# Binder replacements against a ParA family protein

The target is a ParA family protein from Pseudomonadota.

Target sequence: MSGSVQRILIANAKGGCGKSTVATNLASFYAAQGIGTALFDYDDQRSSTRWLSRRPSDKPAIHGVDASATSCLNVTRTWLLRVPENVERIIIDTPAGRKGDELIRQTKDINCIIVPVLPSPIDIQATADFIRDLLLLCKVRERHIKLAIIANRTRTNTLSFKALEKFLATLKIPVIARLRDTQQYTRAVEQGCGVHEIKSSHASRDVAHWNLLLNWLEAENNNQSEQTTHNHAQACIHT

Starting binder sequence: FSRKFIRELVKEVNFEIPSDLSKEERIENIVVDVQIKLFGAYLKNDKPTEESVEEFIEAYDDIYDIVEEFLEQ

The two are predicted to dock like this:
């Protein structure tokens, strides 16, 4: 189907891993490229919904959906979950720690899953257990769902993180971005912005990692490979 | 993280895997679940050392062969 909508789930096993920071930044990067973007907030803490309420009107628009359980009591879910026709990417921010049948339902109709992980041993263990559930319970490989890890708030490699990297490499699961522990994310989130939308020379390193993530997300559309090859190789061609 | 330990994990996991999978699907499911159990066992080590990380890495390299050997019996 031409122009198919891509649904990207930001999920983790443990809270506090930067899930909403990843979701809001990814949405802002897509919007900055002129790509119609929606951000669905299923978390009752409503972090992504509050971020959207703070978003400056002079920044590229993002269609927000407050899909938390508390907010949905007064509207039909069909009308709540509709998106404008120009939406091409849907970023989905969900509560941490979903398991069993809830996780299976959460991954239905998902094109890609991004898992943020903190470098602590407790978070690394939880990530491995979560990856197991995605592979064996949710069958993400059989469903052709892309899966990648974002290493969040990294400073140094620990022995436990080296073990996680071996586990992931054996399963061919990429660590597609390494985000530094920097106050620029806090500043951006407080302003309803992504890190590329605040003025700071200190954010430029992380912006490069976000661009690599976006390239990876879009490269798996290779069944439309002629469009990708055309854009990359023919930037100077008149069309 | 001896080969004997890994064989015990394979036996445990194989018991829980549905019998109607293709051979290739069965191998993949067993390998993944054994890898995760071995990783969980490694992380229970409160004081990891460079030697224990190397032992874990070496055990991981053997898992596929051990699973294939087990299923051929």
């Amino acid at each position: 189907m031409s122009g198919s909508v891509q649904r990207i789930l930001i999920a983790n096993a443990k809270g506090g891993c930067g899930k909403s920071t990843v979701a809001t930044n990814l949405a802002s990067f897509y919007a900055a490229q002129g790509i119609g973007t929606a951000l669905f907030d299923y978390d009752d803490q409503r972090s992504s919904t509050r971020w959207l309420s703070r978003r400056p009107s002079d920044k590229p628009a993002i269609h927000g959906v407050d899909a938390s359980a508390t907010s949905c009591l007064n509207v039909t879910r069909t009308w709540l979950l509709r998106v404008p026709e120009n939406v091409e990417r849907i970023i989905i921010d969900t509560p941490a720690g979903r398991k069993g049948d809830e996780l299976i339902r959460q991954t239905k109709d998902i094109n890609c899953i991004i898992v943020p992980v903190l470098p602590s041993p407790i978070d690394i263990q939880a990530t491995a257990d979560f990856i197991r559930d995605l592979l064996l319970l949710c069958k993400v490989r059989e469903r052709h769902i892309k899966l990648a890890i974002i290493a969040n708030r990294t400073r140094t490699n620990t022995l436990s993180f080296k073990a996680l990297e071996k586990f992931l490499a054996t399963l061919k699961i990429p660590v597609i971005a390494r985000l530094r522990d920097t106050q620029q994310y806090t500043r951006a989130v407080e302003q309803g912005c992504g890190v590329h939308e605040i003025k700071s020379s200190h954010a430029s390193r992380d912006v490069a990692h976000w661009n690599l993530l976006l390239n990876w997300l879009e490269a798996e559309n290779n069944n439309q490979s002629e469009q990708t090859t055309h854009n990359h190789a023919q930037a100077c061609i008149h069309t | 993280f001896s080969r004997k330990f890994i064989r015990e994990l394979v036996k445990e996991v194989n018991f829980e895997i549905p019998s109607d999978l293709s051979k290739e699907e069965r191998i993949e499911n067993i390998v993944v679940d054994v890898q995760i159990k071995l990783f969980g066992a490694y992380l229970k080590n409160d004081k990891p050392t460079e030697e224990s990380v190397e032992e874990f890495i070496e055990a991981y390299d053997d898992i596929y062969d051990i699973v294939e050997e087990f299923l051929e019996q």

All structures here are predicted, and every change in binding is a model's assessment of them, not a measurement.

## F39Y

Binder F39, in helix 2, packs against target I124, A128, A163 and L164. Computed against the starting design, our first baseline, F39Y is negative for binding. The model cannot settle on a bound arrangement, possibly because this nonpolar patch offers the added hydroxyl no partner.

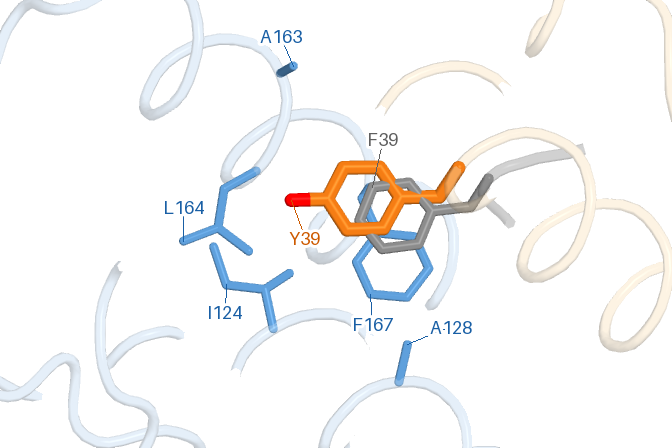
F39Y near target I124, A128, A163, L164 and F167, with the old side chain gray, the new one orange and target residues blue. Each close-up shows one of several predicted models, with close polar atoms joined by dashes; the text counts only contacts that most of the models share.

## I57E

Binder I57, in helix 3, rests against target K166. With I57E built in, the target is predicted to find an essentially unchanged partner, so the baseline stays. Glutamate also rests against K166, but its charge yields no salt bridge.

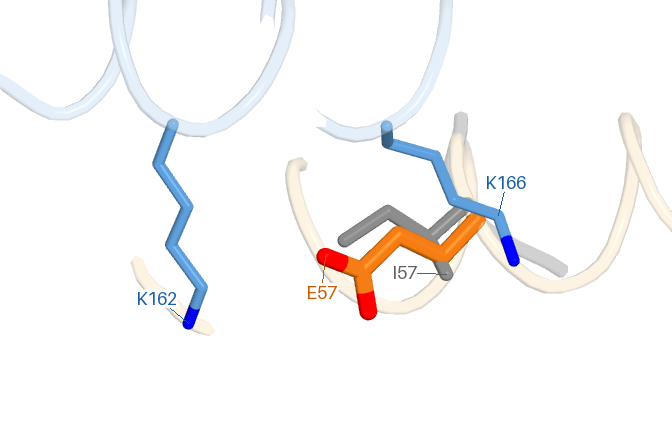
I57E beside target K162 and K166.

## I36V

Binder I36, in helix 2, contacts target R132 and F167. With I36V, predicted binding improves, and this variant becomes the baseline. Valine keeps both contacts, while binder E28 gains a salt bridge to target R141. The smaller side chain may let the helix seat more comfortably.

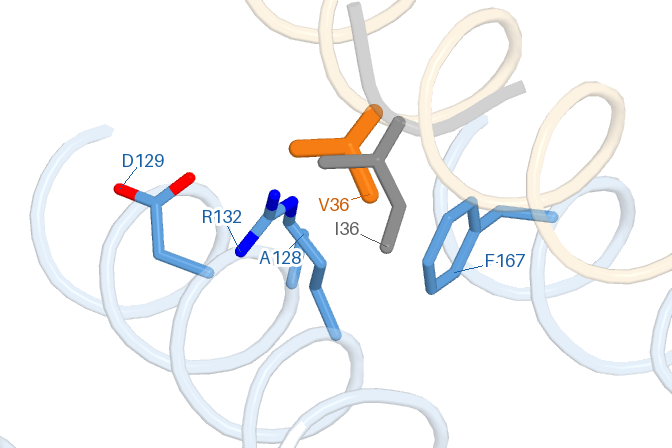
I36V among target A128, D129, R132 and F167.

## F39E+Y42P

Binder F39 covers the nonpolar patch, and Y42, in the same helix, touches target A163. For this variant, modelled binding deteriorates sharply. No reliable pose emerges. Burying a carboxylate is costly and proline disrupts helices, so either replacement could be responsible.

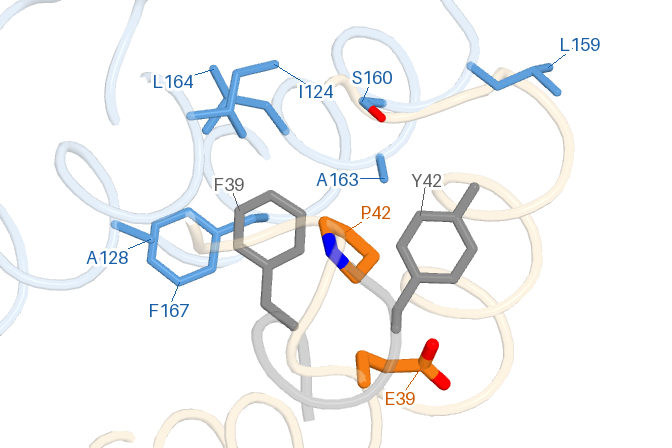
F39E+Y42P laid onto the baseline pose, near target I124, A128, A163, L164 and F167.

## L43V+E50D

Binder L43, in helix 2, contacts target I124 and Q125; E50, in helix 3, lies against target L159. L43V+E50D appears detrimental to predicted binding. Valine trades leucine's partners for target P121, and aspartate only grazes L159. Both side chains are shorter, so lost reach is a plausible cause.

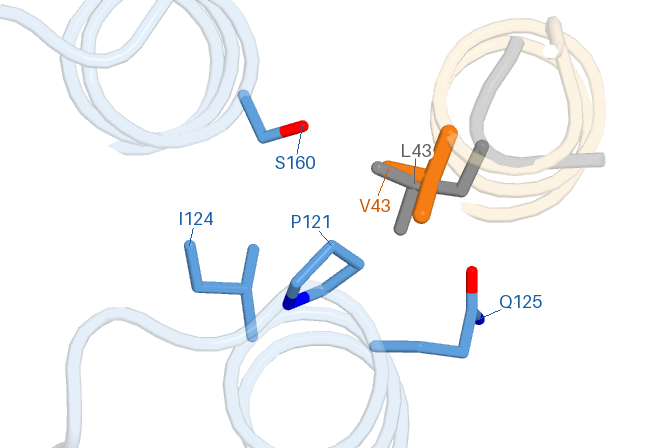
L43V near target P121, I124, Q125 and S160.

## E28K+F39E

Binder E28, in helix 2, pairs with target R141 but also sits near the like-charged target E142; F39 occupies the nonpolar patch. Computed against the baseline, the pair is strongly negative for binding. The model finds no dependable placement. Both variants containing F39E fare this way, casting suspicion on the charge at 39, though neither isolates it.

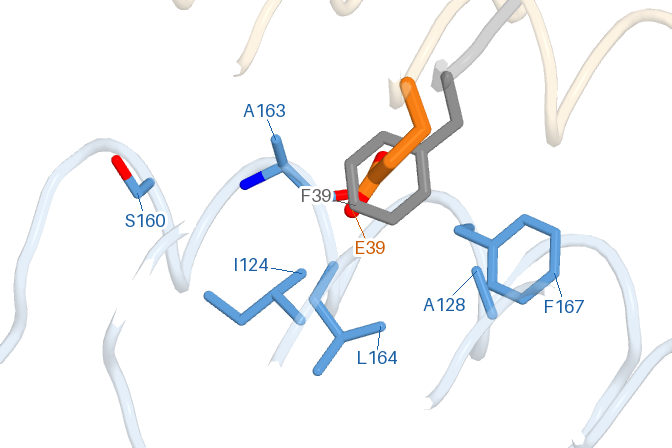
F39E facing target I124, A128, A163, L164 and F167.

## N29H+V32I

In helix 2, binder N29 touches target L136, and V32 touches target R132, L135 and L136. With both replacements, the target is expected to find a tighter partner, and the pair joins the baseline. The new residues keep the same partners, while binder E28 loses its bridge to target R141. Larger side chains may cover these leucines better, but their contributions cannot be separated.

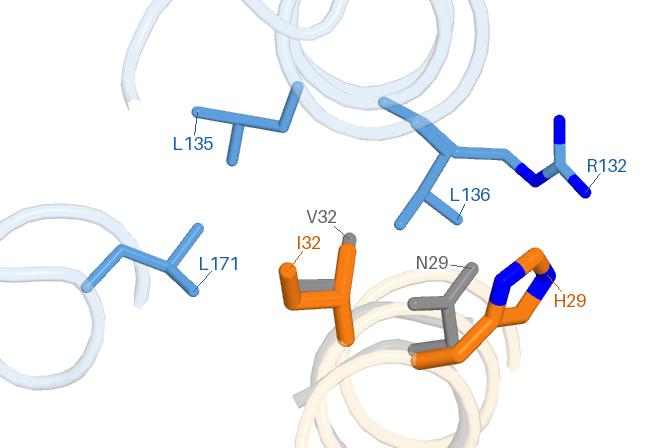
N29H+V32I beside target R132, L135 and L136.

## Q35K+P48R

Binder Q35, in helix 2, contacts target F167 and T170; P48, in the following loop, contacts target L159. Here predicted binding improves, and both replacements carry forward.

K35 stays against F167 and hydrogen-bonds to T170, including its backbone. R48 only brushes target P121, L159 and S160, and binder D61 loses its salt bridge to target K166. Lysine's nonpolar stem and hydrogen-bonding tip seem suited to this spot, although Q35K is not tested alone.

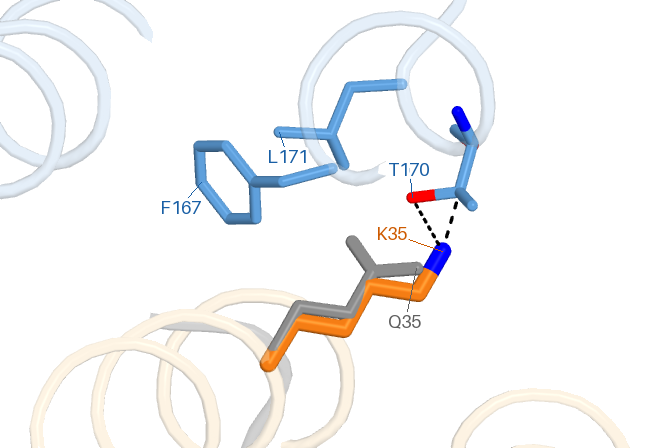
Q35K beside target F167, T170 and L171.

## K35S+L43F

Binder K35 contacts target F167 and hydrogen-bonds to T170, while L43 touches target I124, Q125 and S160. For this variant, modelled binding persists roughly unchanged, and the baseline stays. Serine keeps F167 but drops the hydrogen bonds; phenylalanine meets target P121, I124 and S160. The effects may offset each other, or both may be small.

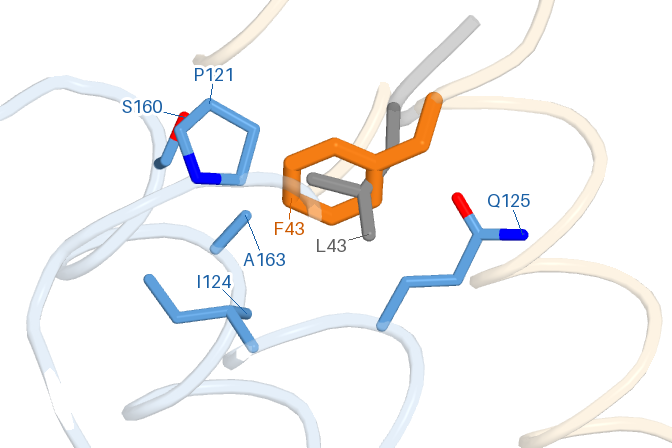
L43F near target P121, I124, Q125 and S160.

## L43W

Binder L43 again starts against target I124, Q125 and S160. L43W appears detrimental to computed binding. Tryptophan retains I124 and S160 but loses Q125, suggesting that its broad, rigid ring fits less well than leucine.

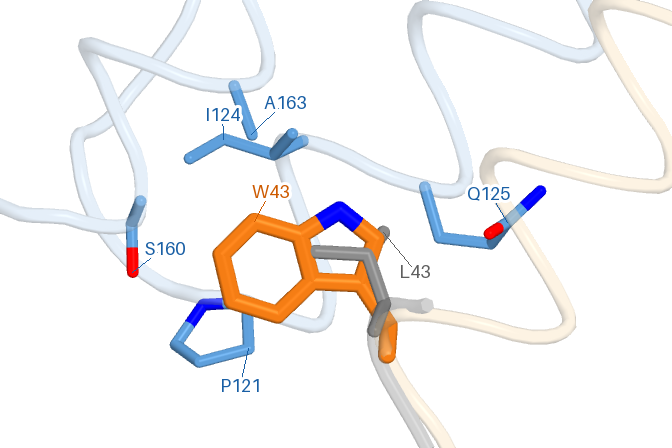
L43W near target P121, I124, Q125 and S160.

## L43F+E50R

Alongside the L43 contacts, binder E50 rests on target L159 and forms a salt bridge with target K162. Computed against the baseline, L43F+E50R is negative for binding. F43 meets target P121, I124 and S160 as before, while R50 hardly reaches L159 and loses the bridge. Since L43F was tolerated with K35S, the charge reversal is the likelier cause.

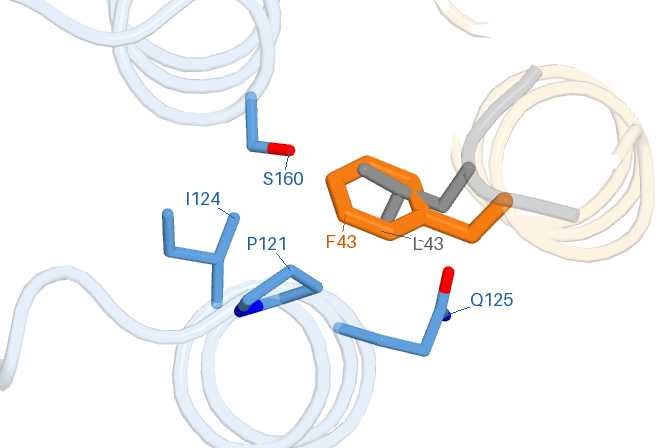
L43F beside target P121, I124, Q125 and S160.

## H29Y+L43Q

Binder H29 touches target L136, and L43 lies against target I124, Q125 and S160. With H29Y+L43Q, the target is predicted to find a looser partner. Tyrosine keeps L136, but glutamine merely skims its surroundings, and binder I32 loses target R132. A polar amide may be a poor substitute for leucine here, though H29Y could contribute.

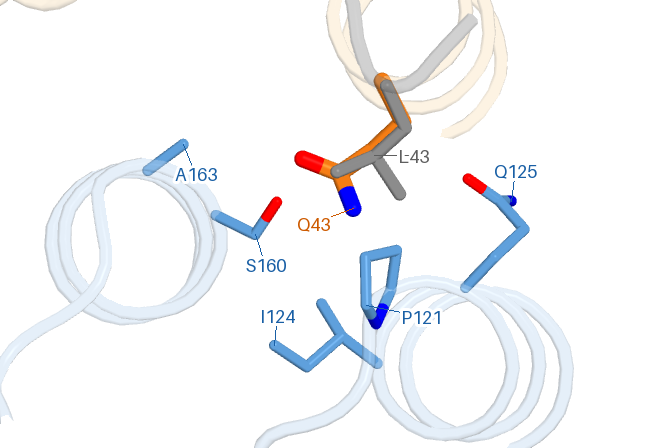
L43Q near target P121, I124, Q125 and S160.

## E28A+R48Y+E50K+F56W

Binder E28 sits near target E142, and R48 brushes target P121, L159 and S160. In helix 3, E50 contacts target L159 and K162, and F56 contacts target A163. With these replacements, predicted binding suffers.

A28 removes a like-charge pairing and W56 adds target F167. However, Y48 has no stable partner, K50 forfeits the K162 bridge, and binder K35 loses F167 and a hydrogen bond to T170. The losses may outweigh the gains, but no single replacement can be blamed.

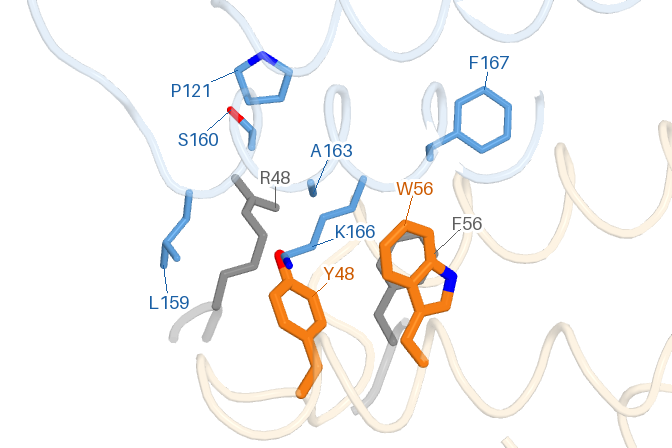
R48Y and F56W with target P121, L159, S160, A163 and F167.

## F39A+G40E

Binder F39 now contacts target I124, A128, A163, L164 and F167, while its neighbor G40 grazes target Q125. For this variant, modelled binding deteriorates greatly. Alanine retains only a faint touch on F167, and E40 lands near the negative target D129. An underfilled patch and charge repulsion could both contribute.

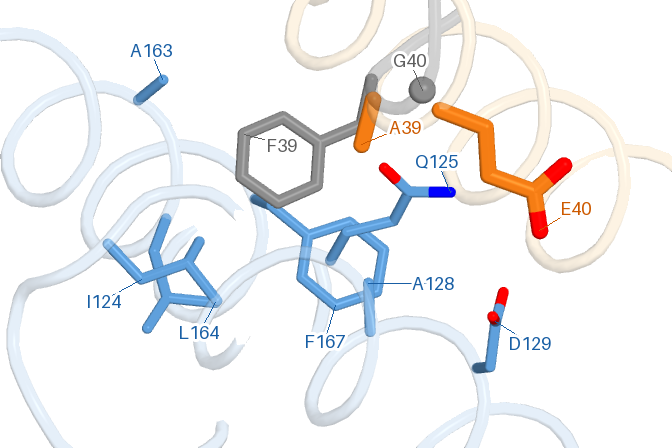
F39A+G40E near target I124, Q125, A128, D129 and F167.

## F39L

Binder F39 starts with the same nonpolar partners. F39L appears beneficial to predicted binding and enters the baseline.

Leucine contacts only target A163 and F167. Elsewhere, binder L43 gains target P121, binder E54 bridges to target K162, and binder F56 takes over from V53 against target K166. A smaller but still substantial hydrophobic side chain may let the surrounding helices settle better.

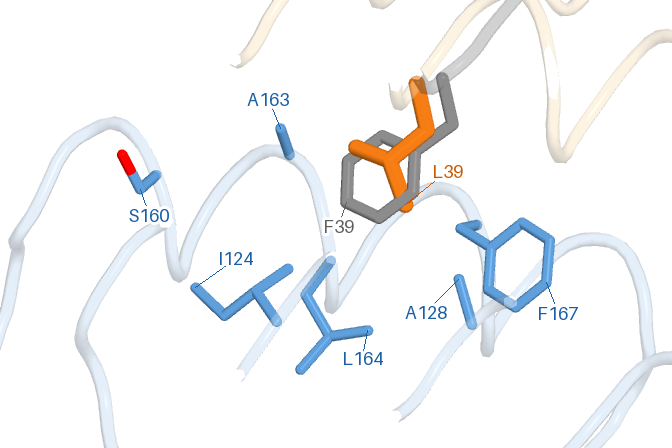
F39L among target I124, A128, A163, L164 and F167.

## I6V+D33R+Y42F+Y60L

Binder I6, in helix 1, has no persistent target contact. In helix 2, D33 forms a salt bridge with target R132, and Y42 touches target A163. Y60, in helix 3, contacts target K166, F167 and T170. Computed against the baseline, the combination is positive for binding and carries forward.

V6 remains off the interface, and F42 and L60 keep their predecessors' partners. R33 packs against target R132 and L136, despite sharing R132's charge. Binder K35 gains target L171, and binder V36 gains target A128. Better packing may outweigh the lost bridge, but the contacts do not single out a cause.

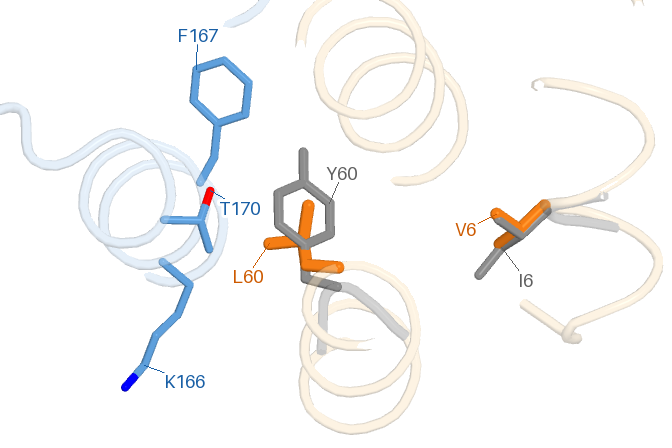
I6V and Y60L, with target K166, F167 and T170.

## V36E+L39K

Binder V36 contacts target A128, D129, R132 and F167; L39 contacts target A163 and F167. With V36E+L39K, the target is expected to find a far looser partner, so the baseline stays. No convincing complex is predicted, probably because charges now occupy the nonpolar center of the interface.

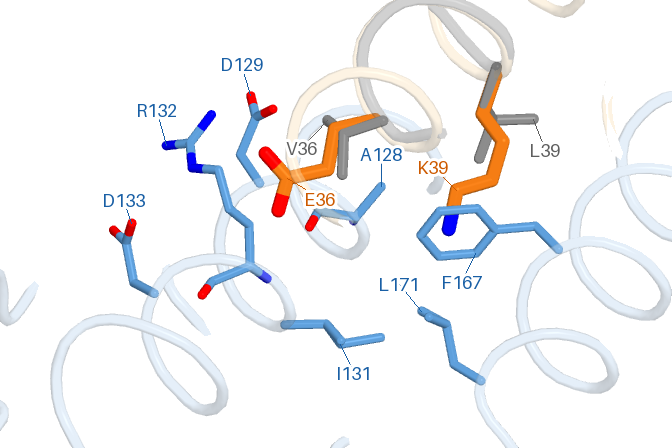
V36E+L39K laid onto the baseline pose, near target A128, D129, R132 and F167.

## The resulting design

The best design carries I6V+N29H+V32I+D33R+Q35K+V36 in place of I36, together with F39L+Y42F+P48R+Y60L. Its interface is confidently modelled, and it is predicted to bind far better than the starting design.

Final binder sequence: FSRKFVRELVKEVNFEIPSDLSKEERIEHIVIRVKVKLLGAFLKNDKRTEESVEEFIEALDDIYDIVEEFLEQ

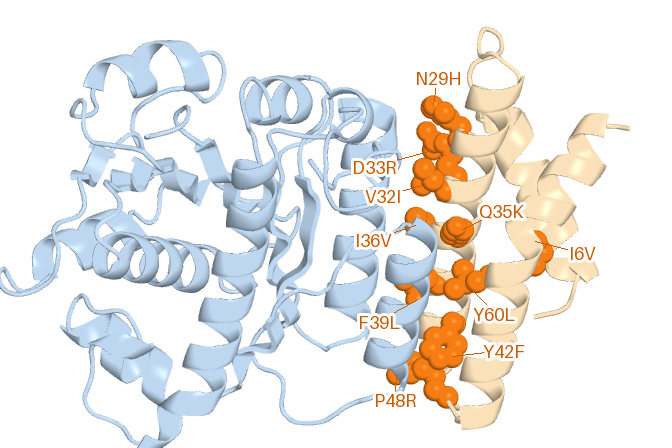
The final complex, with the target pale blue, the binder pale orange and side chains that differ from the start as orange spheres.

## What this target wants from a binder

The predictions favor moderately sized hydrophobic side chains at the center of binder helix 2. Valine at 36, against target A128, R132 and F167, and leucine at 39, against target A163 and F167, each improve predicted binding as single replacements. Leucine at 43 suits target P121, I124 and Q125, with phenylalanine tolerated in one combination.

The remaining preferences rest on combined replacements. Binder H29, I32 and R33 cover the area around target R132 and L136, and K35 offers packing plus hydrogen bonds to target T170. Binder F42 and F56 meet target A163, while L60 lies against target K166, F167 and T170. Binder R48 ends up hydrogen-bonded to target S160. Glutamate at binder 50 complements target K162, and every variant replacing it fares worse, always alongside other changes.

The predictions argue against tyrosine at binder 39 and tryptophan at 43. Less directly, they disfavor charges at 36 or 39, alanine at 39, glutamate at 40, proline at 42, and valine or glutamine at 43. Overall, they favor a well-fitted nonpolar center over added bulk or preserving every salt bridge.